# Mutating an antibody Fv against acylphosphatase

The target is an acylphosphatase from Motilimonas: MAHIGVEVLVSGVVQGVGFRFFTTREAEKLEITGHVSNLADGDVRVEAYGDPANIKTLLAWLEHGPNSAKVAHLVAKEIPFKQVHAFTVE

The starting binder is an antibody Fv: VH: EVQLVESGAEVKKPGASVKVSCKASGYTSTSLYSHWVRQAPGQRLEWMGWIDLDSGETKYSQKFQDRVTITRDTSASTAYMELSSLRSEDTAIYYCARGFNIEVEIDFLNLGDYFKYWGQGTLVTVSS VL: QSALTQPASVSGSPGQSITISCTGTSSDLGDDNSVSWFQQHPGKAPKLMLYDDSKRPSGVSSRFSGSKSGNTASLTISGLQAEDEADYYCSSETDDSRVVFGGGTKLTVL

Computed backbone of the complex, before any changes:
Amino acid sequence: MAHIGVEVLVSGVVQGVGFRFFTTREAEKLEITGHVSNLADGDVRVEAYGDPANIKTLLAWLEHGPNSAKVAHLVAKEIPFKQVHAFTVE
Amino acid sequence: EVQLVESGAEVKKPGASVKVSCKASGYTSTSLYSHWVRQAPGQRLEWMGWIDLDSGETKYSQKFQDRVTITRDTSASTAYMELSSLRSEDTAIYYCARGFNIEVEIDFLNLGDYFKYWGQGTLVTVSS
Amino acid sequence: QSALTQPASVSGSPGQSITISCTGTSSDLGDDNSVSWFQQHPGKAPKLMLYDDSKRPSGVSSRFSGSKSGNTASLTISGLQAEDEADYYCSSETDDSRVVFGGGTKLTVL
């Protein structure tokens, strides 16, 4: 299956807990590109591009995130694929 | 955190029915299935059926389809399993199970149809 | 209801690797059929160890790995530990949207 893009919105105690750092590490292990960013409302946004099976693995990890996080809600939506070369923190 | 809490143990006579409840807490996803699995003492796991908690659609094991009914109460996040015409061989622990708590709007990435979280089990004893 | 075929028991010593097989028909356990693996300690509910043939949920040790070839799925436990002693079940989502479990395998750590 061709590579896809997803947008993930994560709410809870998810900022200031290493969420962006650990998400970057997981994405790199899975050959996923894109970025993770803190939003003004306290949520984290993940934009991820990659193989659908690897994206599914990343989503399952995001349910809990890093040990210091408390994920309350997670919504994933499809977005158009975009060719980017790394997974970064923004 | 996600927890599934089942109703208490039941003692029934042959020919009766039993209805076991499974109340979920900590779920925010609506794209979920609830599965029911039983295990007689010292025996293997047996799948009984699922309900799609969003649509109400059900699928039952061929073994149980004549006697099992799975329902849900969407307002209370509770699923129910009712088994009728009980026999002694229906003595078992009855488990509910649900998938990952992730709202995924992409069908082929859905994580709601797995056995990620389990209830504590409900012992149903069928005896004269 | 058909069952997937597992060996009744398997044993190993601490530190060794062991593999548990799970075999079904092509309609029960083929390329498009998602296999899961469960660990069950006495008196406890099953715990999901692997899903979609080889994926680990958060909190499951990388000592647990899975594979599927033809109509046989395999669970491998490396670096065997005493707490791995349990019953192990496979399951598969069949072509008709039902679920079938294997008969279970008792793992003994000697």
């Amino acid at each position: 299956m061709a590579h896809i893009g997803v947008e993930v919105l994560v709410s809870g105690v998810v900022q200031g807990v290493g969420f962006r750092f650990f998400t970057t590490r997981e994405a790199e292990k899975l050959e996923i590109t894109g970025h993770v960013s803190n939003l003004a409302d306290g949520d984290v946004r993940v934009e991820a591009y990659g193989d659908p099976a690897n994206i599914k693995t990343l989503l399952a990890w995001l349910e809990h995130g890093p040990n210091s996080a408390k994920v309350a809600h997670l919504v994933a939506k499809e977005i158009p694929f975009k060719q980017v070369h790394a997974f970064t923190v923004e | 955190e996600v927890q599934l809490v089942e109703s208490g143990a039941e003692v029934k006579k042959p020919g009766a029915s039993v209805k076991v409840s499974c109340k979920a807490s900590g779920y925010t996803s609506t794209s979920l299935y609830s599965h029911w699995v039983r295990q007689a003492p010292g025996q293997r796991l047996e799948w009984m059926g699922w309900i799609d908690l969003d649509s109400g659609e059900t699928k039952y094991s061929q073994k149980f389809q004549d006697r099992v009914t799975i329902t849900r109460d969407t307002s209370a996040s509770t699923a129910y399993m009712e088994l009728s015409s009980l026999r002694s061989e229906d003595t078992a622990i009855y488990y509910c199970a649900r998938g990952f708590n992730i709202e995924v709007e992409i069908d082929f990435l859905n994580l709601g149809d797995y056995f990620k979280y389990w209830g504590q089990g409900t012992l149903v004893t069928v005896s004269s | 209801q058909s069952a997937l075929t597992q060996p009744a028991s398997v044993s190993g010593s601490p530190g060794q690797s062991i593999t548990i097989s799970c075999t079904g028909t092509s309609s029960d356990l083929g390329d498009d059929n998602s296999v899961s693996w469960f660990q069950q300690h006495p008196g406890k509910a099953p715990k999901l160890m692997l899903y979609d043939d080889s994926k680990r949920p958060s909190g499951v040790s990388s000592r647990f790995s899975g594979s599927k070839s033809g109509n046989t799925a395999s669970l491998t436990i490396s670096g065997l530990q005493a707490e791995d002693e349990a019953d192990y079940y496979c399951s598969s989502e069949t072509d008709d949207s039902r679920v079938v479990f294997g008969g279970g395998t008792k793992l003994t750590v000697l």

Binder residues carry H: for the heavy chain or L: for the light chain, and unprefixed residues belong to the target. Numbering is sequential along each chain.

The site pairs a target helix, Pro52 to His64, with a strand, Ala72 to Glu78. In the starting design, CDR-H3 runs along that strand, with H:Glu103 and H:Glu105 making backbone hydrogen bonds to it. Hydrophobic side chains of the loop cover Ile4, Leu59 and Leu74, while CDR-L2 meets the helix around Lys56.

All structures here are computed, and each change in binding reflects how a structure prediction model rates the interface, not a measurement.

## Variant 1: H:asparagine 110 to threonine, H:leucine 111 to phenylalanine, H:glycine 112 to asparagine

With these three mutations, the modelled interaction gets much weaker. Beforehand, H:Leu111 lies against Lys56, Leu59 and Ala60, H:Asn110 grazes Lys56, and H:Gly112 has no steady contact. The variant cannot be placed reliably on the target, so its contacts are unknown and no single mutation can be blamed.

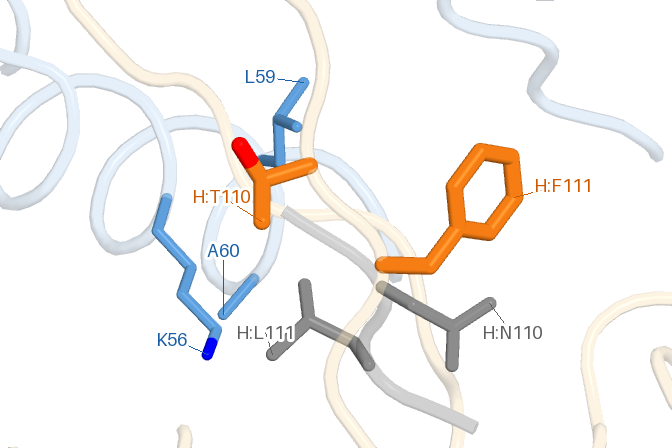
H:Leucine 111 to phenylalanine and H:asparagine 110 to threonine, overlaid on the earlier pose near Lys56, Leu59 and Ala60, with old side chains gray, new ones orange and target residues blue. Dashes in these pictures mark polar contacts in a single prediction; the description keeps to bonds found in a majority of the models.

## Variant 2: H:glutamate 105 to tyrosine, H:leucine 111 to phenylalanine

This pair also weakens the modelled interaction greatly. H:Glu105 normally bonds to the Ala76 backbone and rests on Lys77, so the mutations add aromatic bulk at both strand and helix. No dependable pose shows how either ring fits.

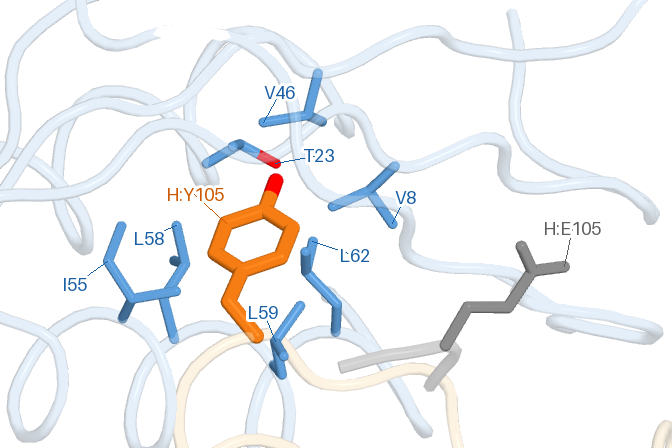
H:Glutamate 105 to tyrosine, overlaid on the earlier pose, with target residues including Ile55, Leu58 and Leu59.

## Variant 3: H:valine 104 to leucine, H:glutamate 105 to tyrosine, H:asparagine 110 to threonine

The modelled interaction is far weaker than that of the starting design. There, H:Val104 bridges helix and strand by touching Leu59 and Ala76. The variant enlarges both it and its neighbour, but its placement is too uncertain to reveal a cause.

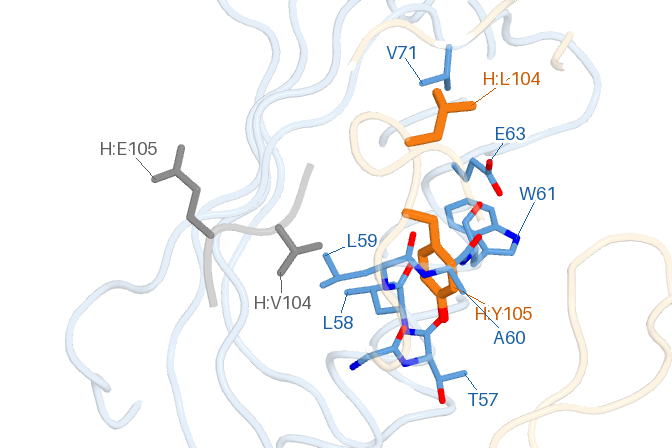
H:Valine 104 to leucine and H:glutamate 105 to tyrosine, overlaid on the earlier pose, with Lys56, Leu59 and Glu63 among the residues drawn.

## Variant 4: H:phenylalanine 100 to proline, L:lysine 55 to asparagine

The modelled interaction gets weaker, and the starting design remains the running best. H:Phe100 covers Ala60 and Glu63, whereas proline only brushes Glu63. L:Asn55 keeps the lysine's hydrogen bond to Thr57 but loses the one to the Ala53 backbone, probably because it is shorter. Elsewhere, H:Lys116 gains a salt bridge to Glu63 and packing around Leu59 is rearranged, apparently without making up the loss.

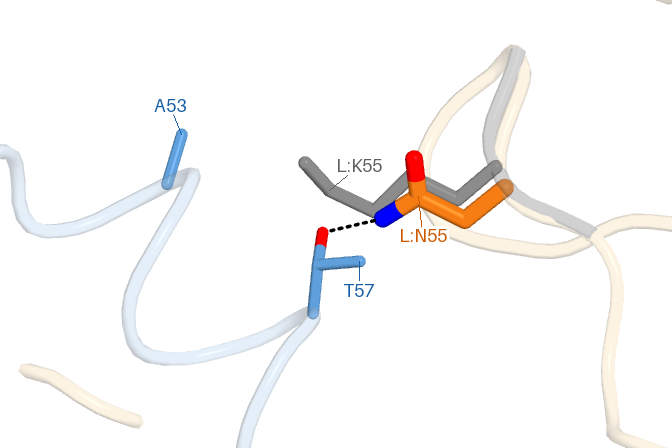
L:Lysine 55 to asparagine, beside Ala53 and Thr57.

## Variant 5: H:leucine 109 to isoleucine

This mutation makes the modelled interaction stronger, and the variant becomes the running best. Leucine touches Ile4, Pro52, Lys56 and Leu59, while isoleucine keeps only Lys56, so its own contacts do not explain the gain. Its neighbours may: H:Ile106 now meets Ala76, H:Phe108 meets Glu78, and the H:Asn110 backbone bonds to Lys56. Branching closer to the backbone perhaps favors a better-fitting loop shape.

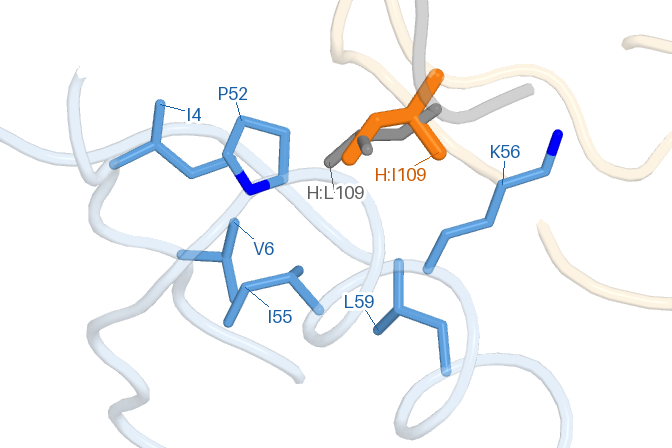
H:Leucine 109 to isoleucine, with Ile4, Pro52, Lys56 and Leu59.

## Variant 6: H:glutamate 105 to tyrosine

Made alone on the new running best, this mutation leaves the modelled interaction much weaker. Glutamate lies against Lys77 and bonds to the Ala76 backbone, but the tyrosine variant has no trustworthy pose to compare. Tyrosine is unfavorable in this version of the loop, for reasons the contacts do not show.

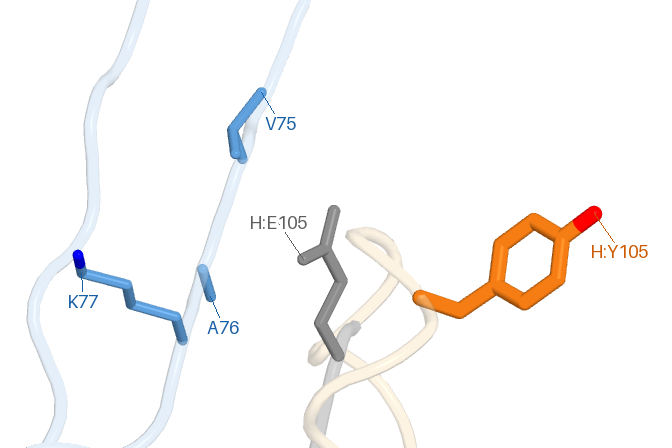
H:Glutamate 105 to tyrosine, alongside Val75, Ala76 and Lys77.

## Variant 7: H:phenylalanine 100 to proline, H:leucine 111 to phenylalanine

The modelled interaction gets stronger, and both mutations are carried forward. Proline again gives up most contact with the helix, and H:Phe111 holds Lys56 and Leu59 but not Ala60. H:Tyr114 lets go of Lys56. However, H:Ile102 and H:Ile109 now reach Leu59, and H:Ile109 also meets Ile55, so better burial of this hydrophobic patch may explain the gain. Both mutations appeared earlier in weaker variants, which shows that a combination's result need not apply to each member.

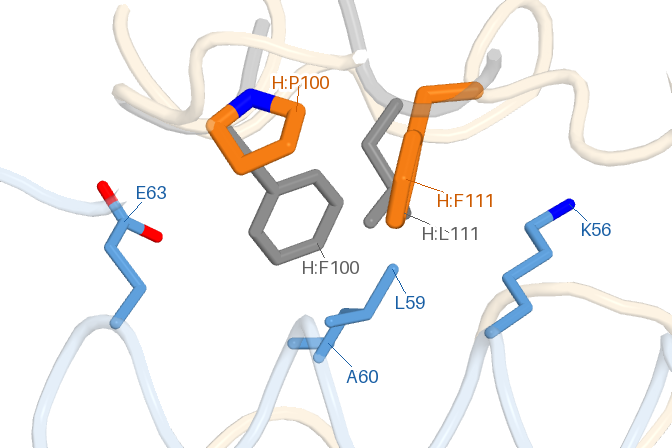
H:Leucine 111 to phenylalanine and H:phenylalanine 100 to proline, with Lys56, Leu59, Ala60 and Glu63.

## Variant 8: H:isoleucine 106 to arginine, H:tyrosine 117 to glycine, L:aspartate 52 to tyrosine

Together these weaken the modelled interaction sharply. In the running best, H:Ile106 nestles against Val6 and Ala76 through Glu78, H:Tyr117 hydrogen-bonds to Glu63, and L:Asp52 skims the helix. No reliable pose emerges. Putting a charge at a partly hydrophobic site and deleting a partner of Glu63 are both plausible costs.

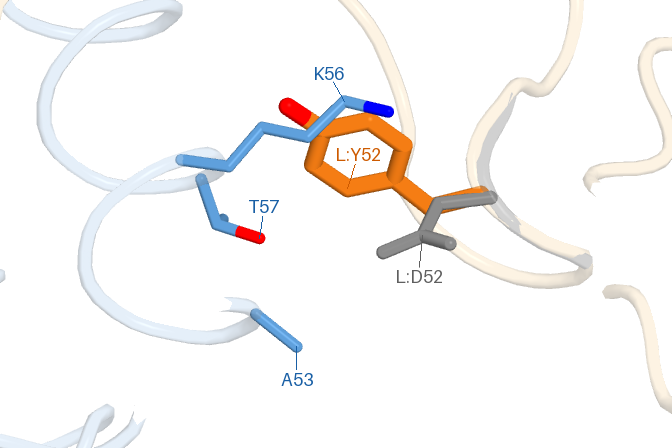
L:Aspartate 52 to tyrosine, overlaid on the earlier pose near Ala53, Lys56 and Thr57.

## Variant 9: H:phenylalanine 111 to leucine, L:tyrosine 51 to lysine, L:serine 58 to leucine

Again the modelled interaction gets much weaker. H:Phe111 and the framework residue L:Tyr51 both lean on Lys56, and L:Ser58 touches His64. The new contacts are unresolved, but removing two rings from Lys56 while adding a positive charge nearby may be unfavorable.

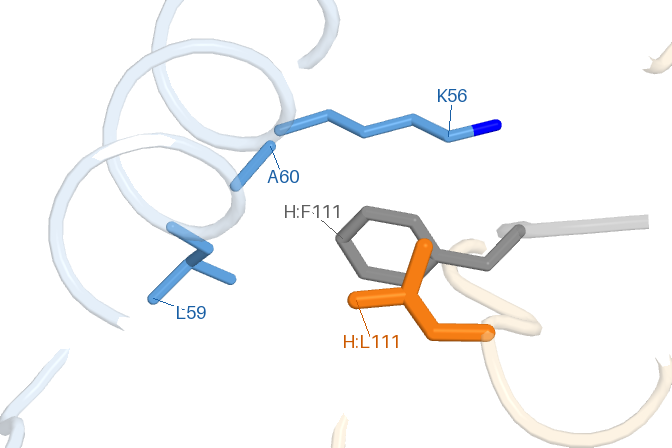
H:Phenylalanine 111 to leucine, with Lys56, Leu59 and Ala60.

## Variant 10: H:valine 104 to leucine, H:glutamate 105 to tyrosine, H:aspartate 107 to proline

The modelled interaction gets stronger, and all three mutations join the running best. H:Tyr105 keeps the glutamate's contacts with Ala76 and Lys77, adds packing against Val75, and extends the backbone pairing to Glu78. H:Leu104 grazes Leu59 as well as Ala76, and H:Pro107 brushes Glu78, where aspartate had no steady contact.

The contrast with variant 6 suggests that tyrosine depends on its surroundings. Proline restricts the backbone and may hold the loop against the strand, but H:Leu104 or the mutations from variant 7 could also be responsible.

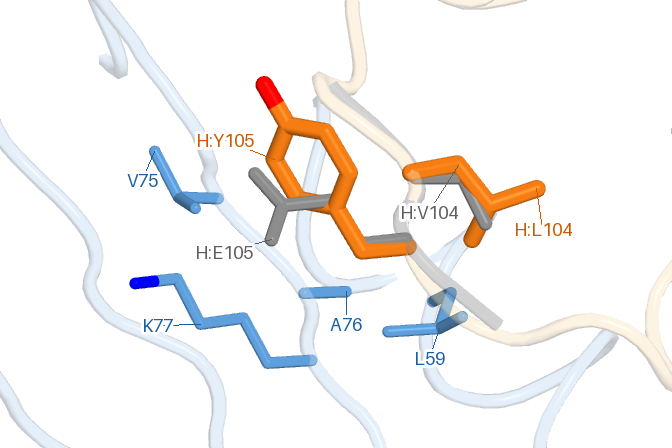
H:Glutamate 105 to tyrosine and H:valine 104 to leucine, with Leu59, Val75, Ala76 and Lys77.

## Variant 11: H:threonine 28 to leucine, H:tyrosine 105 to proline, H:tyrosine 114 to phenylalanine

A much weaker modelled interaction follows. With no credible pose, only chemistry offers clues. Proline lacks the amide hydrogen used in strand pairing, so it probably disrupts the backbone bonding of H:Tyr105. Leucine lacks the hydroxyl with which H:Thr28 bonds to His73, while phenylalanine preserves the ring of H:Tyr114, a residue that rests on Ala60.

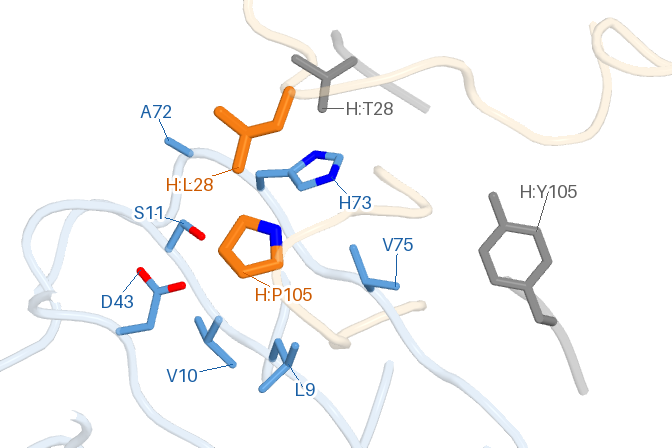
H:Tyrosine 105 to proline and H:threonine 28 to leucine, overlaid on the earlier pose, with target residues including Ala72, His73 and Val75.

## Variant 12: H:asparagine 101 to arginine, H:proline 107 to serine, L:lysine 55 to tyrosine

The modelled interaction gets far weaker. Yet H:Arg101 keeps the asparagine's contacts with Glu63, adds a salt bridge to it, and bonds to the backbones of Glu63 and Val71. L:Tyr55 sits more fully on Thr57 than lysine does, and H:Ser107 brushes Glu78 just as proline does. These contacts do not explain the loss, though giving up proline's rigidity might contribute.

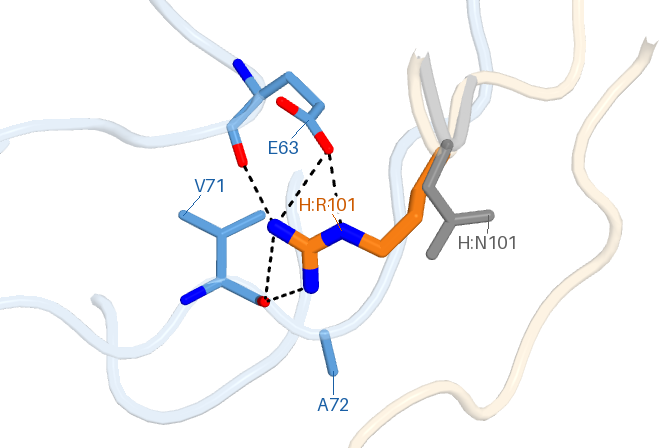
H:Asparagine 101 to arginine, with Glu63, Val71 and Ala72.

## Variant 13: H:asparagine 101 to phenylalanine, H:phenylalanine 111 to tyrosine, L:aspartate 52 to methionine

This set greatly weakens the modelled interaction. All three original residues face the helix, with H:Asn101 at Glu63 and the others at Lys56. The variant's position is uncertain, although a tyrosine hydroxyl near hydrophobic Leu59 is one possible penalty.

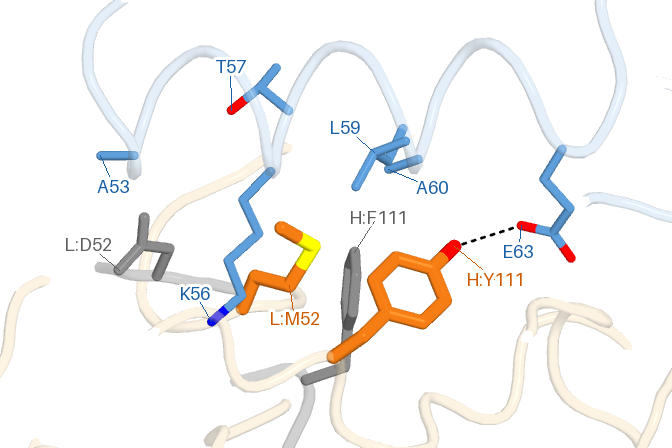
H:Phenylalanine 111 to tyrosine and L:aspartate 52 to methionine, with Ala53, Lys56, Leu59 and Glu63.

## Variant 14: H:isoleucine 102 to phenylalanine, H:isoleucine 106 to asparagine

Replacing both isoleucines makes the modelled interaction much weaker. H:Ile102 fits against Leu59 and Leu74, and H:Ile106 covers Val6 and Ala76. A ring may crowd the first site and a polar amide may suit the second poorly, but there is no reliable structure to check either idea.

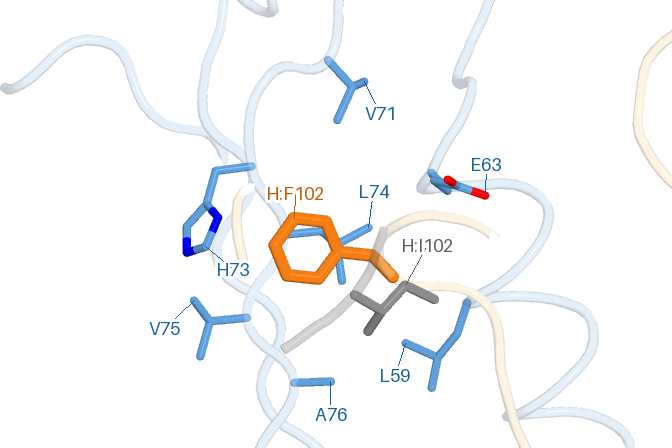
H:Isoleucine 102 to phenylalanine, overlaid on the earlier pose near Leu59, Glu63 and Leu74.

## Variant 15: L:aspartate 52 to serine

The modelled interaction is essentially unchanged, and the mutation is not kept. Aspartate only skims Ala53 and Lys56, while serine hydrogen-bonds to Lys56. A negative charge seems unnecessary here.

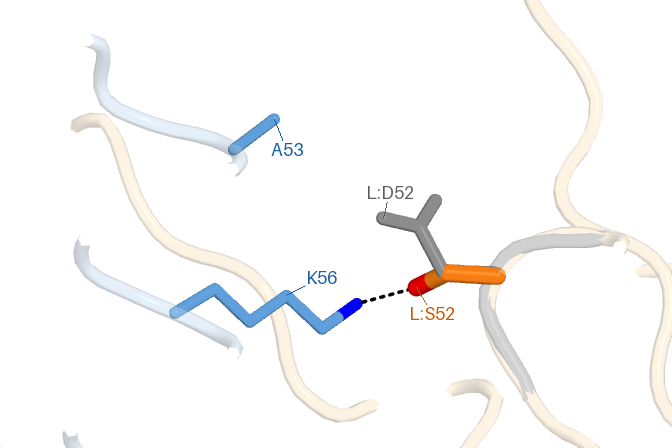
L:Aspartate 52 to serine, beside Ala53 and Lys56.

## Variant 16: H:phenylalanine 111 to leucine

Restoring leucine makes the modelled interaction weaker, so phenylalanine stays. Leucine keeps Lys56 but loses Leu59, and L:Tyr51 no longer rests on Lys56, although L:Asp52 gains a salt bridge to it. This single mutation isolates the value of phenylalanine in this loop, probably because its larger ring spans both helix residues.

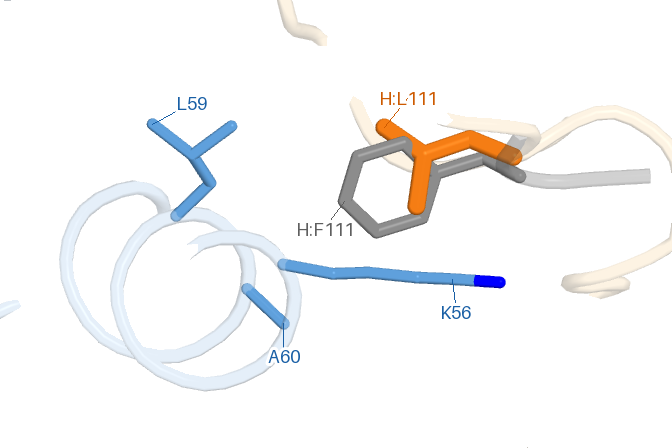
H:Phenylalanine 111 to leucine, near Lys56, Leu59 and Ala60.

## The resulting design

The overall best is variant 10, whose modelled interaction is much stronger than the starting design's and whose interface is predicted with confidence. It carries H:Pro100, H:Leu104, H:Tyr105, H:Pro107, H:Ile109 and H:Phe111, all in CDR-H3.

Its sequence is: VH: EVQLVESGAEVKKPGASVKVSCKASGYTSTSLYSHWVRQAPGQRLEWMGWIDLDSGETKYSQKFQDRVTITRDTSASTAYMELSSLRSEDTAIYYCARGPNIELYIPFINFGDYFKYWGQGTLVTVSS VL: QSALTQPASVSGSPGQSITISCTGTSSDLGDDNSVSWFQQHPGKAPKLMLYDDSKRPSGVSSRFSGSKSGNTASLTISGLQAEDEADYYCSSETDDSRVVFGGGTKLTVL

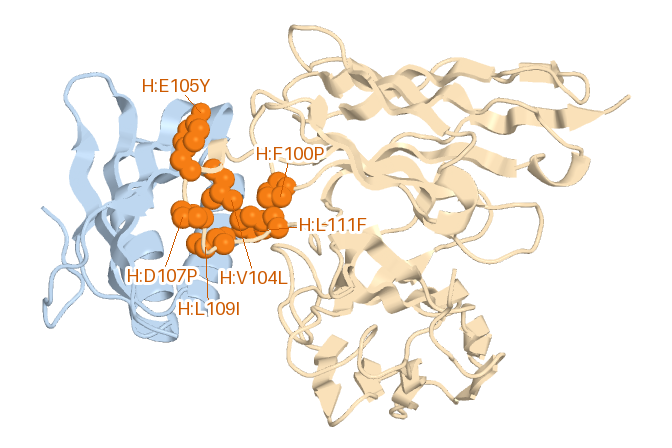
The final complex, with the target pale blue, the binder pale orange and the mutated side chains as orange spheres.

## What this target wants from a binder

The predictions favor a loop that pairs with the target strand, through backbone hydrogen bonds from H:Glu103 and H:Tyr105 to Leu74, Ala76 and Glu78. Tyrosine is favored at H:105 only in the loop that also carries the other five mutations.

They also favor hydrophobic cover between strand and helix: branched H:Ile102 on Leu59 and Leu74, H:Ile106 on Val6, H:Ile109 on Ile4 and Ile55, and aromatic H:Phe108 on Ile4 and H:Phe111 on Lys56 and Leu59. Single mutations directly support isoleucine over leucine at H:109 and phenylalanine over leucine at H:111.

Polar partners line the rim: H:Asp113 and the H:Asn110 backbone for Lys56, H:Tyr117 and the H:Asn101 backbone for Glu63, and H:Thr28 for His73. Aspartate and serine serve about equally at L:52.

The predictions argue against proline at H:105, polar or charged residues at H:106, bulkier ones at H:101 or H:102, and lysine at L:51, though each warning rests on combined mutations. Extra contacts alone do not ensure stronger predicted binding, so each mutation needs judging within the loop that carries it.